# Substitutions in an antibody Fv directed at a Crp/Fnr family regulator

Target, a Crp/Fnr family transcriptional regulator from Muribaculaceae (possibly one domain of it): MPHPIDILRKLHNFPDEIIERVQELMVDEHVRKGYCIESLRPTPGGTAFYIKKGAARTFYIDKGREYTLSFAFDDDFIITNTLTGIGPGVPMNVMFLEDSDIVTFVHSEMHQTIHEGISDVSPLEWTMFLNAILYEYAGYLEERLFNLYNASARERYEWVLRRYPRLGEVATTTQIASFLGITKETLYRIRGGKYSAR

Starting Fv, numbered sequentially along each chain: VH: EVQLVESGGGLVQPGGSLRLSCAASGYTFTYYVLHWVRQAPGKGLEWIGGINPDTGATIFSPKFKGRFTISADTSKNTAYLQMNSLRAEDTAVYYCARLRRYAGNHYWGQGTLVTVSS VL: DIQMTQSPSSLSASVGDRVTITCRASSSDIHVVPHWYQQKPGKAPKLLIYSSTSLESGVPSRFSGSRSGTDFTLTISSLQPEDFATYYCQQGYGLFTFGQGTKVEIK

In silico complex, binder last:
Amino acid sequence: MPHPIDILRKLHNFPDEIIERVQELMVDEHVRKGYCIESLRPTPGGTAFYIKKGAARTFYIDKGREYTLSFAFDDDFIITNTLTGIGPGVPMNVMFLEDSDIVTFVHSEMHQTIHEGISDVSPLEWTMFLNAILYEYAGYLEERLFNLYNASARERYEWVLRRYPRLGEVATTTQIASFLGITKETLYRIRGGKYSAR
Amino acid sequence: EVQLVESGGGLVQPGGSLRLSCAASGYTFTYYVLHWVRQAPGKGLEWIGGINPDTGATIFSPKFKGRFTISADTSKNTAYLQMNSLRAEDTAVYYCARLRRYAGNHYWGQGTLVTVSS
Amino acid sequence: DIQMTQSPSSLSASVGDRVTITCRASSSDIHVVPHWYQQKPGKAPKLLIYSSTSLESGVPSRFSGSRSGTDFTLTISSLQPEDFATYYCQQGYGLFTFGQGTKVEIK
Repeated sequence: MPHPIDILRKLHNFPDEIIERVQELMVDEHVRKGYCIESLRPTPGGTAFYIKKGAARTFYIDKGREYTLSFAFDDDFIITNTLTGIGPGVPMNVMFLEDSDIVTFVHSEMHQTIHEGISDVSPLEWTMFLNAILYEYAGYLEERLFNLYNASARERYEWVLRRYPRLGEVATTTQIASFLGITKETLYRIRGGKYSAR
Repeated sequence: EVQLVESGGGLVQPGGSLRLSCAASGYTFTYYVLHWVRQAPGKGLEWIGGINPDTGATIFSPKFKGRFTISADTSKNTAYLQMNSLRAEDTAVYYCARLRRYAGNHYWGQGTLVTVSS
Repeated sequence: DIQMTQSPSSLSASVGDRVTITCRASSSDIHVVPHWYQQKPGKAPKLLIYSSTSLESGVPSRFSGSRSGTDFTLTISSLQPEDFATYYCQQGYGLFTFGQGTKVEIK
């Protein structure tokens, strides 16, 4: 089963010595379908999850409607949108769409312990680790932005199914349509082959 | 090979003082927090506290905060547990250990016995 | 401060028995995930399971760990003669805390 250690070693060339120390920050967990995490405030350094096996989405609620911002599946990172301290927090929610095996990063206690020096992980090593995670997440956001601005509704749907082959098994039509920025009705028509809309 | 060796245990009278040493080898001493754990005869393990040898910062169990002092000498790769005003209930085997909060390697010394008795 | 309440304090079992030991955490924070240690008389503790469910290298596969909410379980599927020992859970979220221990004795 893949692990964030493998990404750090293979894609970001982290030395084994640093990987051993950074493991102090990683918690392997199992969460049930429907487990929900609310991110109500900016947190320095952010909060991140890695999905070893499973599925999740991030979303917010505005005027009684849910807006899906992202999906995450095996080998994906989930980062709360409060990482950069962009204004007072937009309340973001992370919900697991199926039973999932994840790695969490101990955020609030880790920030305190690293800052006060009661951790095997130095502030520099924490920054290197966070930078690697943010780099992976930024690539995902760029791909999503490209598809939202440069693709028809049908092209967006085809892209998201290629990117997330199991999406139709775990997400509702409403959630998928919200992510694609189209109406539920438009998505039904795309699935039926009658209609191609933006 | 990582090794942790405790020394300085022995017999001490109530109210006395004792300094335990933990000599570390086989790794970069300043990279890891070093912990003290004790075990009274026939009793369970109790975490006392730890030190980051690089910064000198310490963390303690509330039970031991203010009672014991932890320090380190990076030139000797050695951590110390200073115990003052000892009581009979401080009789225990004292371990030093490299503990991890989550994933990673754990190492324990073999312990040193402290006996507080008249 | 997070407490780990371990039960039972002792148990008697025979070789081949399935043994189950439980620790309950005083916090439901997802980051509270204890380790499990085995300790034999006169020896330092030996790590068996880290982060609740992960088997330490070189530890026999008859040892396993699981989590249900705030309850953490160490299971020995078929007790061997070398498994008669005292077992401790220990968590490290913030401060470090040990359970009280469970002595596994021969019946």

All structures and binding effects described here came from computation rather than measurement.

## VH Arg101 to Pro and VL Ile30 to Tyr

The first candidate combined VH Arg101 to Pro with VL Ile30 to Tyr and was predicted to bind far worse than its parent, the starting design. In CDR-H3, Arg101 had formed a salt bridge with target Glu24 and a hydrogen bond to the backbone of target Ile118. In CDR-L1, Ile30 had rested against target Glu29 and Tyr35.

The candidate could not be placed reliably on the target. Proline lacks arginine's charge and reach, and tyrosine is bulkier than isoleucine, so either substitution may have been responsible.

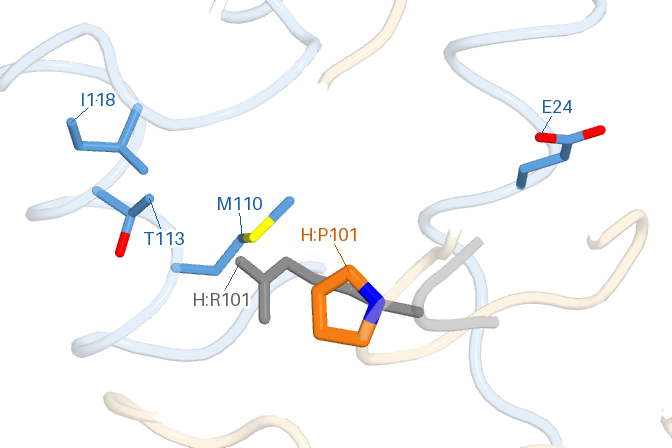
VH Arg101 to Pro, with the old side chain in gray, the new one in orange, and target Glu24, Met110, Thr113 and Ile118 in blue. Dashes in these pictures mark polar contacts in a single prediction; the discussion ignores those that don't recur across predictions.

## VL Pro34 to Ala

VL Pro34 to Ala left the predicted hold on the target tighter than the parent's. Neither residue made steady contact with the target from this CDR-L1 position, but contacts shifted elsewhere. VH Thr55 gained a hydrogen bond to the backbone of target Gly117, and the backbone of VH Tyr102 bonded to target Glu24. Meanwhile, VH Arg101 lost its salt bridge and packing with Glu24, and Tyr102 left target Met26.

Removing proline's backbone constraint may have let the loops settle differently, although the contacts did not establish a cause. This candidate became the parent.

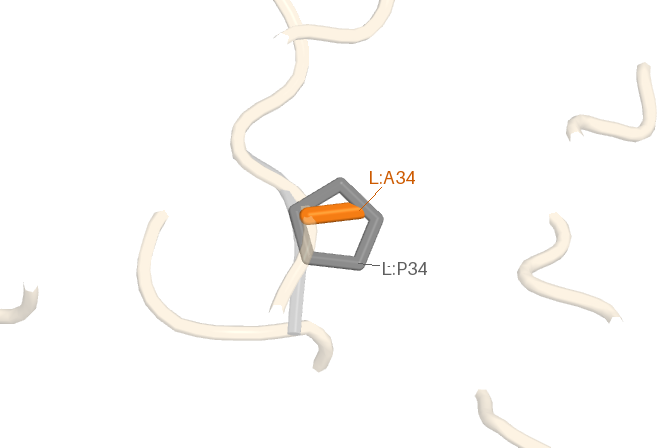
VL Pro34 to Ala, with no target residue near enough to be drawn.

## VH Thr58 to Trp and VL Tyr93 to Gln

With VH Thr58 to Trp and VL Tyr93 to Gln, predicted recognition of the target was much poorer. Tryptophan, like threonine, only grazed target Ile118 from CDR-H2, while glutamine in CDR-L3 still lay against target Glu109.

VL His31 gained packing on target Thr104 and His107, but VH Asn52 lost its packing on target Gly117, and VH Arg100 lost its salt bridge and packing with target Glu24. These indirect losses may have mattered, but could not be assigned to either substitution.

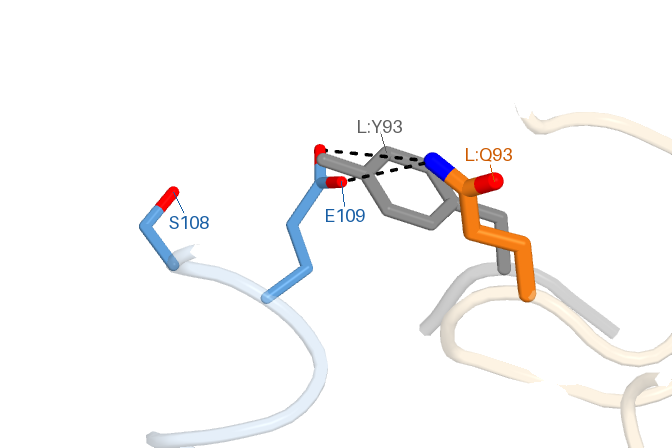
VL Tyr93 to Gln, shown with target Ser108 and Glu109.

## VL Ser51 to Leu and VL Tyr93 to Arg

Together, VL Ser51 to Leu and VL Tyr93 to Arg rendered the Fv far less potent in modelled binding. Locally, both looked suitable. Leucine in CDR-L2 packed on target Val27, which serine had scarcely reached, and arginine formed a salt bridge with target Glu109. VH Ala103 also gained backbone-to-backbone hydrogen bonds with target Gln23 and Met26.

However, VH Arg100 lost its salt bridge with target Glu24 and its packing on target Asp120, and the backbone of VH Arg101 no longer bonded to Glu24. The new contacts apparently did not compensate for this disturbance of CDR-H3.

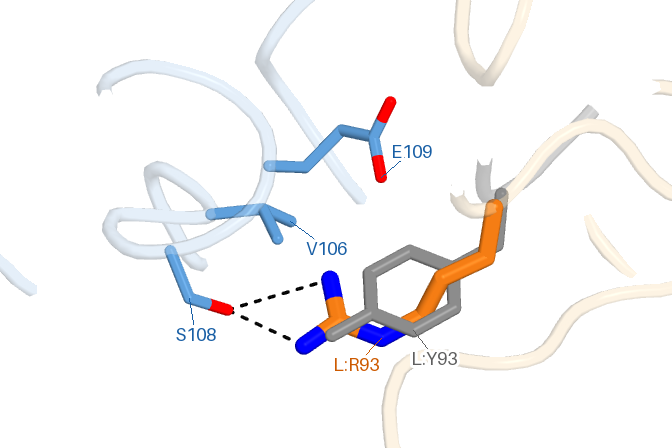
VL Tyr93 to Arg, shown with target Val106, Ser108 and Glu109.

## VH Leu99 to Tyr

VH Leu99 to Tyr was modelled next, and it appeared to impair binding severely. Leu99 had only brushed target Asp120, yet the candidate had no dependable binding pose. Because this position lay between VH Arg98 and Arg100, both engaged with the target, leucine may have supported the shape of CDR-H3 in a way the larger ring could not.

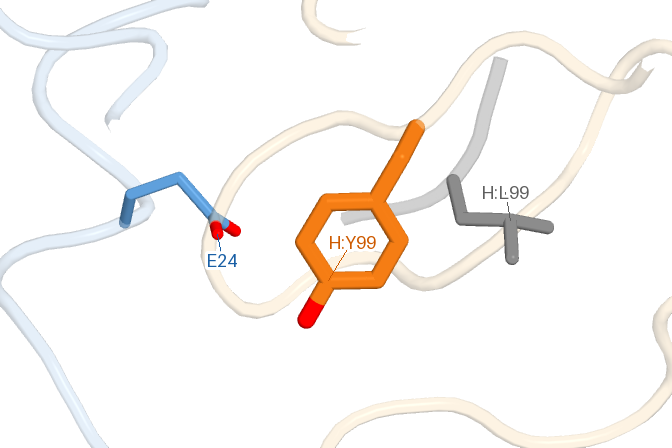
VH Leu99 to Tyr, laid onto the parent's pose and shown with target Glu24.

## VH Tyr32 to Glu

VH Tyr32 to Glu made the Fv bind far worse in the prediction. From CDR-H1, tyrosine had hydrogen-bonded to target Glu20 and packed against target Arg21 and Asp120. No reliable complex emerged with glutamate, which removed the ring and plausibly put a negative charge near the acidic Glu20 and Asp120.

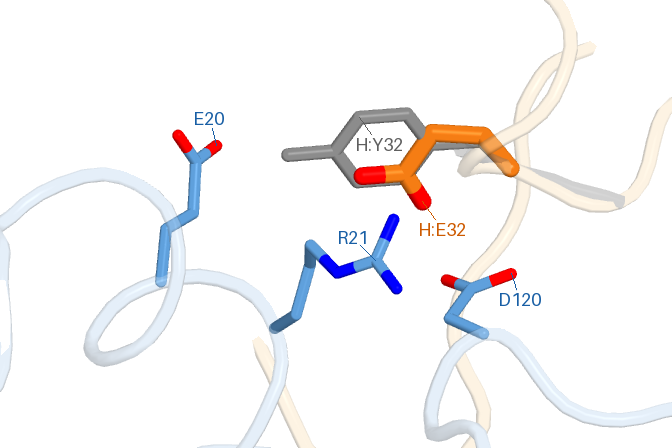
VH Tyr32 to Glu, laid onto the parent's pose and shown with target Glu20, Arg21 and Asp120.

## VH Tyr32 to His

VH Tyr32 to His left the computed hold much looser than the parent's, again without a trustworthy pose. Histidine is aromatic and can donate a hydrogen bond, but it is shorter than tyrosine. Charge repulsion alone therefore seemed insufficient to explain this position's sensitivity, and tyrosine's reach toward target Glu20 probably mattered.

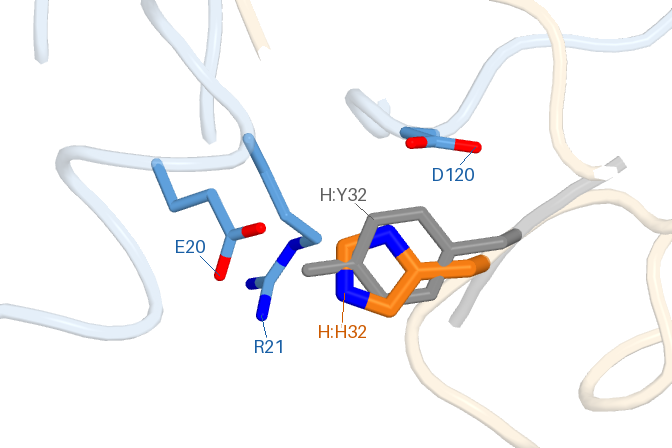
VH Tyr32 to His, shown with target Glu20, Arg21 and Asp120.

## VH Ala57 to Pro and VH Arg101 to Lys

In the candidate carrying VH Ala57 to Pro and VH Arg101 to Lys, predicted recognition was far poorer. Ala57 in CDR-H2 had packed on target Gly117, whereas proline made only marginal contact with target Ile118. Lysine kept the positive charge and packed on target Glu24, but lacked the bond that the Arg101 backbone had made to it.

The hydrogen bonds from VH Thr55 to Gly117 and from VH Tyr102 to Glu24, which had arrived with VL Ala34, also disappeared. Both loops were affected, so neither substitution could be singled out.

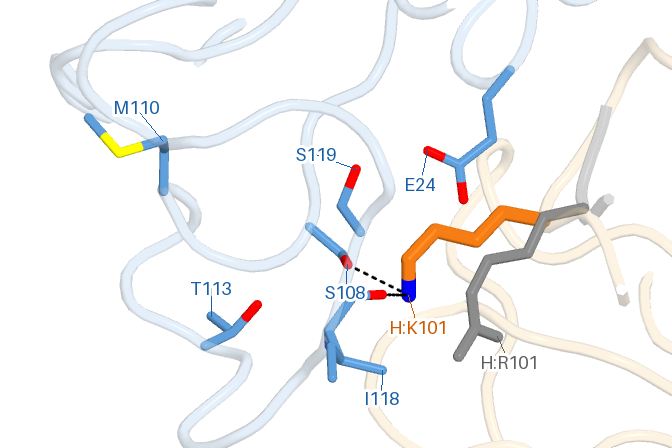
VH Arg101 to Lys, shown with target residues including Glu24, Met110, Thr113 and Ile118.

## VH Ala103 to Asn and VL Tyr93 to Leu

VH Ala103 to Asn with VL Tyr93 to Leu rendered the Fv about as potent as the parent in modelled binding. Asparagine in CDR-H3 preserved alanine's packing on target Gln23 and backbone bond to target Glu24, and added a hydrogen bond to the backbone of target Met26. Leucine kept the packing on target Glu109.

Elsewhere, VH Arg101 gained packing on Glu24 and VL Asp29 engaged target His107, while VH Tyr102 and VL His31 lost contact with target Val106. Gains and losses may have balanced, and the parent was retained.

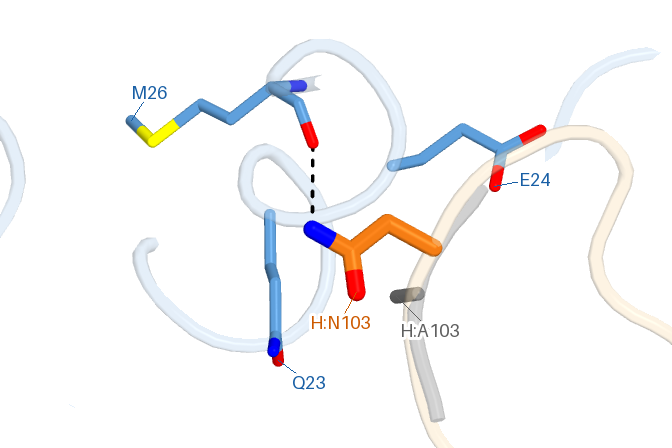
VH Ala103 to Asn, shown with target Gln23, Glu24 and Met26.

## VH Leu99 to Pro

When VH Leu99 to Pro was modelled, it appeared to weaken binding greatly. Like tyrosine here, proline gave no reliable pose. The loss of leucine's glancing contact with target Asp120 hardly explained this. More likely, neither a bulky aromatic ring nor a constrained backbone supported CDR-H3 as leucine did.

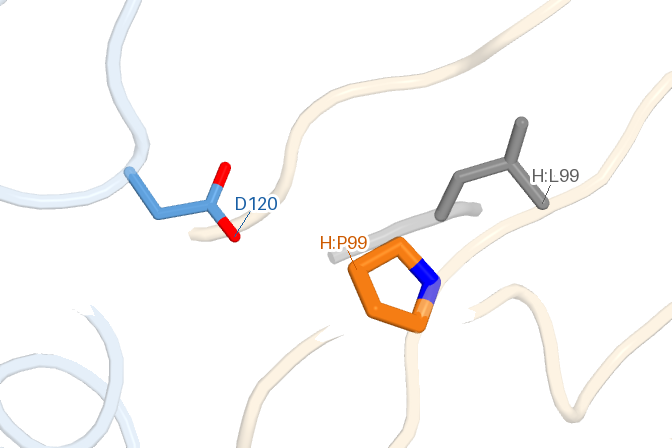
VH Leu99 to Pro, laid onto the parent's pose and shown with target Asp120.

## VH Val33 to Leu and VL Gly94 to Lys

Pairing VH Val33 to Leu with VL Gly94 to Lys made the Fv bind better in the prediction. Leucine in CDR-H1 retained valine's packing on target Ser119 and backbone bond to target Asp120, and its longer side chain also reached the hydrophobic target Ile118. In CDR-L3, glycine had hardly touched target Glu109, whereas lysine formed a salt bridge with target Glu116.

Either addition could have helped, as they were not tried separately. Both were carried forward in the new parent.

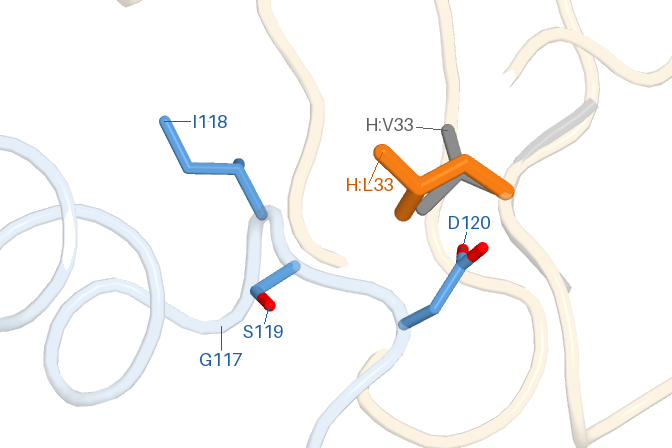
VH Val33 to Leu, shown with target Gly117, Ile118, Ser119 and Asp120.

## VH Arg101 to Ser

VH Arg101 to Ser left the predicted hold far looser than that of the new parent, and the candidate could not be positioned with confidence. Arg101 had bonded through its backbone to target Glu24, packed on target Thr113 and hydrogen-bonded to the backbone of target Ile118. Serine was presumably too short to span these sites. This substitution, made alone, supported a need for arginine that the paired proline and lysine candidates had only suggested.

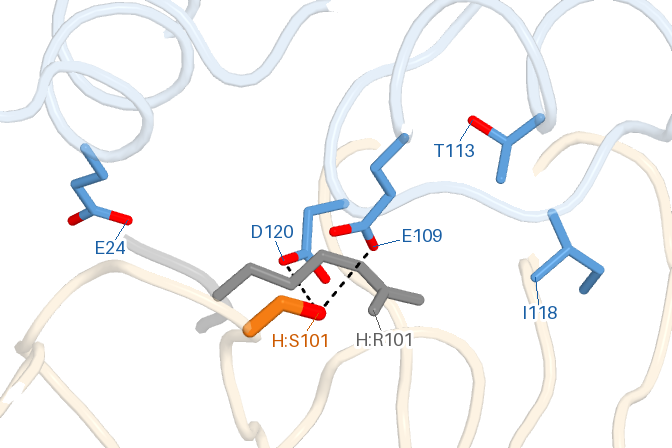
VH Arg101 to Ser, shown with target Glu24, Glu109, Thr113, Ile118 and Asp120.

## VH Tyr32 to Thr

In the VH Tyr32 to Thr candidate, computed recognition was much poorer. Threonine still packed on target Asp120 but lost the hydrogen bond to target Glu20 and the packing on target Arg21. VH Arg100 also lost its bond to the Arg21 backbone and its packing on Asp120. Taken with glutamate and histidine, this suggested that the position needed tyrosine's full combination of ring, length and hydroxyl.

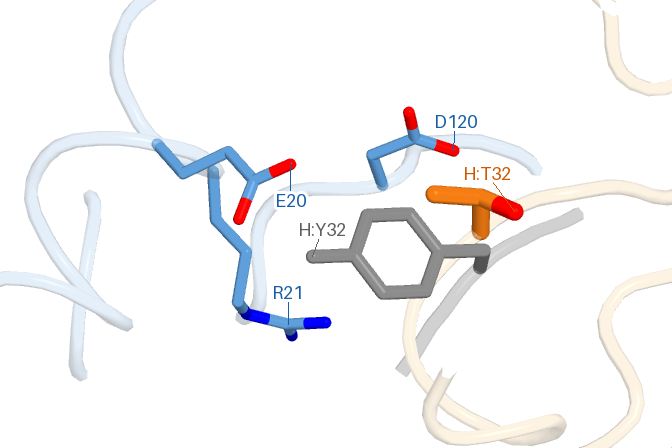
VH Tyr32 to Thr, shown with target Glu20, Arg21 and Asp120.

## VH Asn52 to Ser and VH Ala103 to Lys

VH Asn52 to Ser with VH Ala103 to Lys rendered the Fv far less potent in predicted binding, and no convincing pose was found. From CDR-H2, Asn52 had hydrogen-bonded to the backbone of target Gly117 and Ser119, a bridge that the shorter serine might not make. Ala103 had sat against target Gln23 and bonded through its backbone to target Glu24, where a long lysine might not fit. The two effects could not be separated.

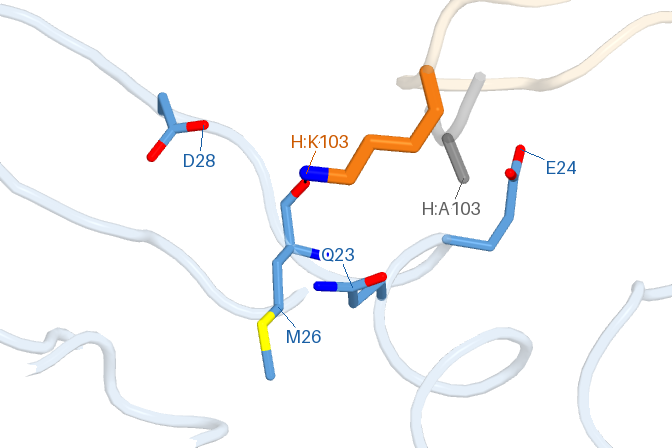
VH Ala103 to Lys, shown with target Gln23, Glu24, Met26 and Asp28.

## The resulting design

The best design carried VL Pro34 to Ala, VH Val33 to Leu and VL Gly94 to Lys. It had a confidently modelled interface and was predicted to bind far better than the starting Fv.

Final sequence: VH: EVQLVESGGGLVQPGGSLRLSCAASGYTFTYYLLHWVRQAPGKGLEWIGGINPDTGATIFSPKFKGRFTISADTSKNTAYLQMNSLRAEDTAVYYCARLRRYAGNHYWGQGTLVTVSS VL: DIQMTQSPSSLSASVGDRVTITCRASSSDIHVVAHWYQQKPGKAPKLLIYSSTSLESGVPSRFSGSRSGTDFTLTISSLQPEDFATYYCQQGYKLFTFGQGTKVEIK

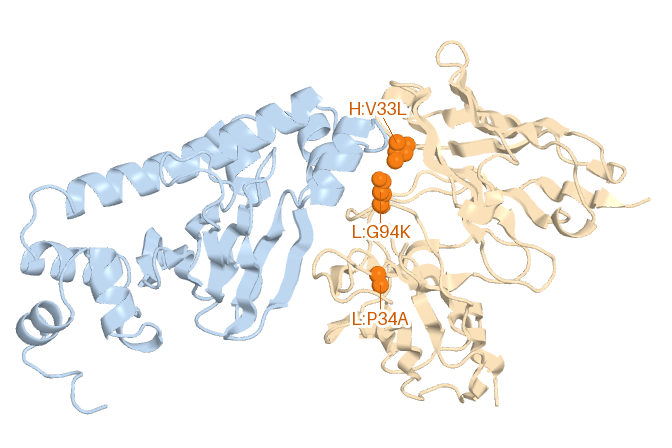
The whole final complex, with the target in pale blue, the Fv in pale orange and the side chains that differ from the start as orange spheres.

## What the predictions favored for this target

The predictions favored positive charges and hydrogen-bond donors facing the target's acidic residues. VH Arg98 paired with target Glu20, VH Arg100 with target Glu24 and Asp120, and VL Arg67 with target Glu29, although these arginines were never varied. The clearest side-chain preferences were tyrosine at VH 32, arginine at VH 101 and leucine at VH 99, the last probably for loop support.

Along the target loop from Gly117 to Asp120, the best design offered polar side chains to the backbone (VH Asn52 and Thr55), a small VH Ala57 against Gly117, and aliphatic packing on Ile118 (VH Leu33 and Ile59). VH Leu33 was favored jointly with VL Lys94, which reached target Glu116. Alanine was preferred to proline at VL 34, while VH Asn103 and VL Leu93 were tolerated as a pair.

The predictions argued against shorter side chains at VH 32 and 101, against proline or tyrosine at VH 99, and against adding local contacts at the expense of the CDR-H3 network around target Glu24 and Asp120.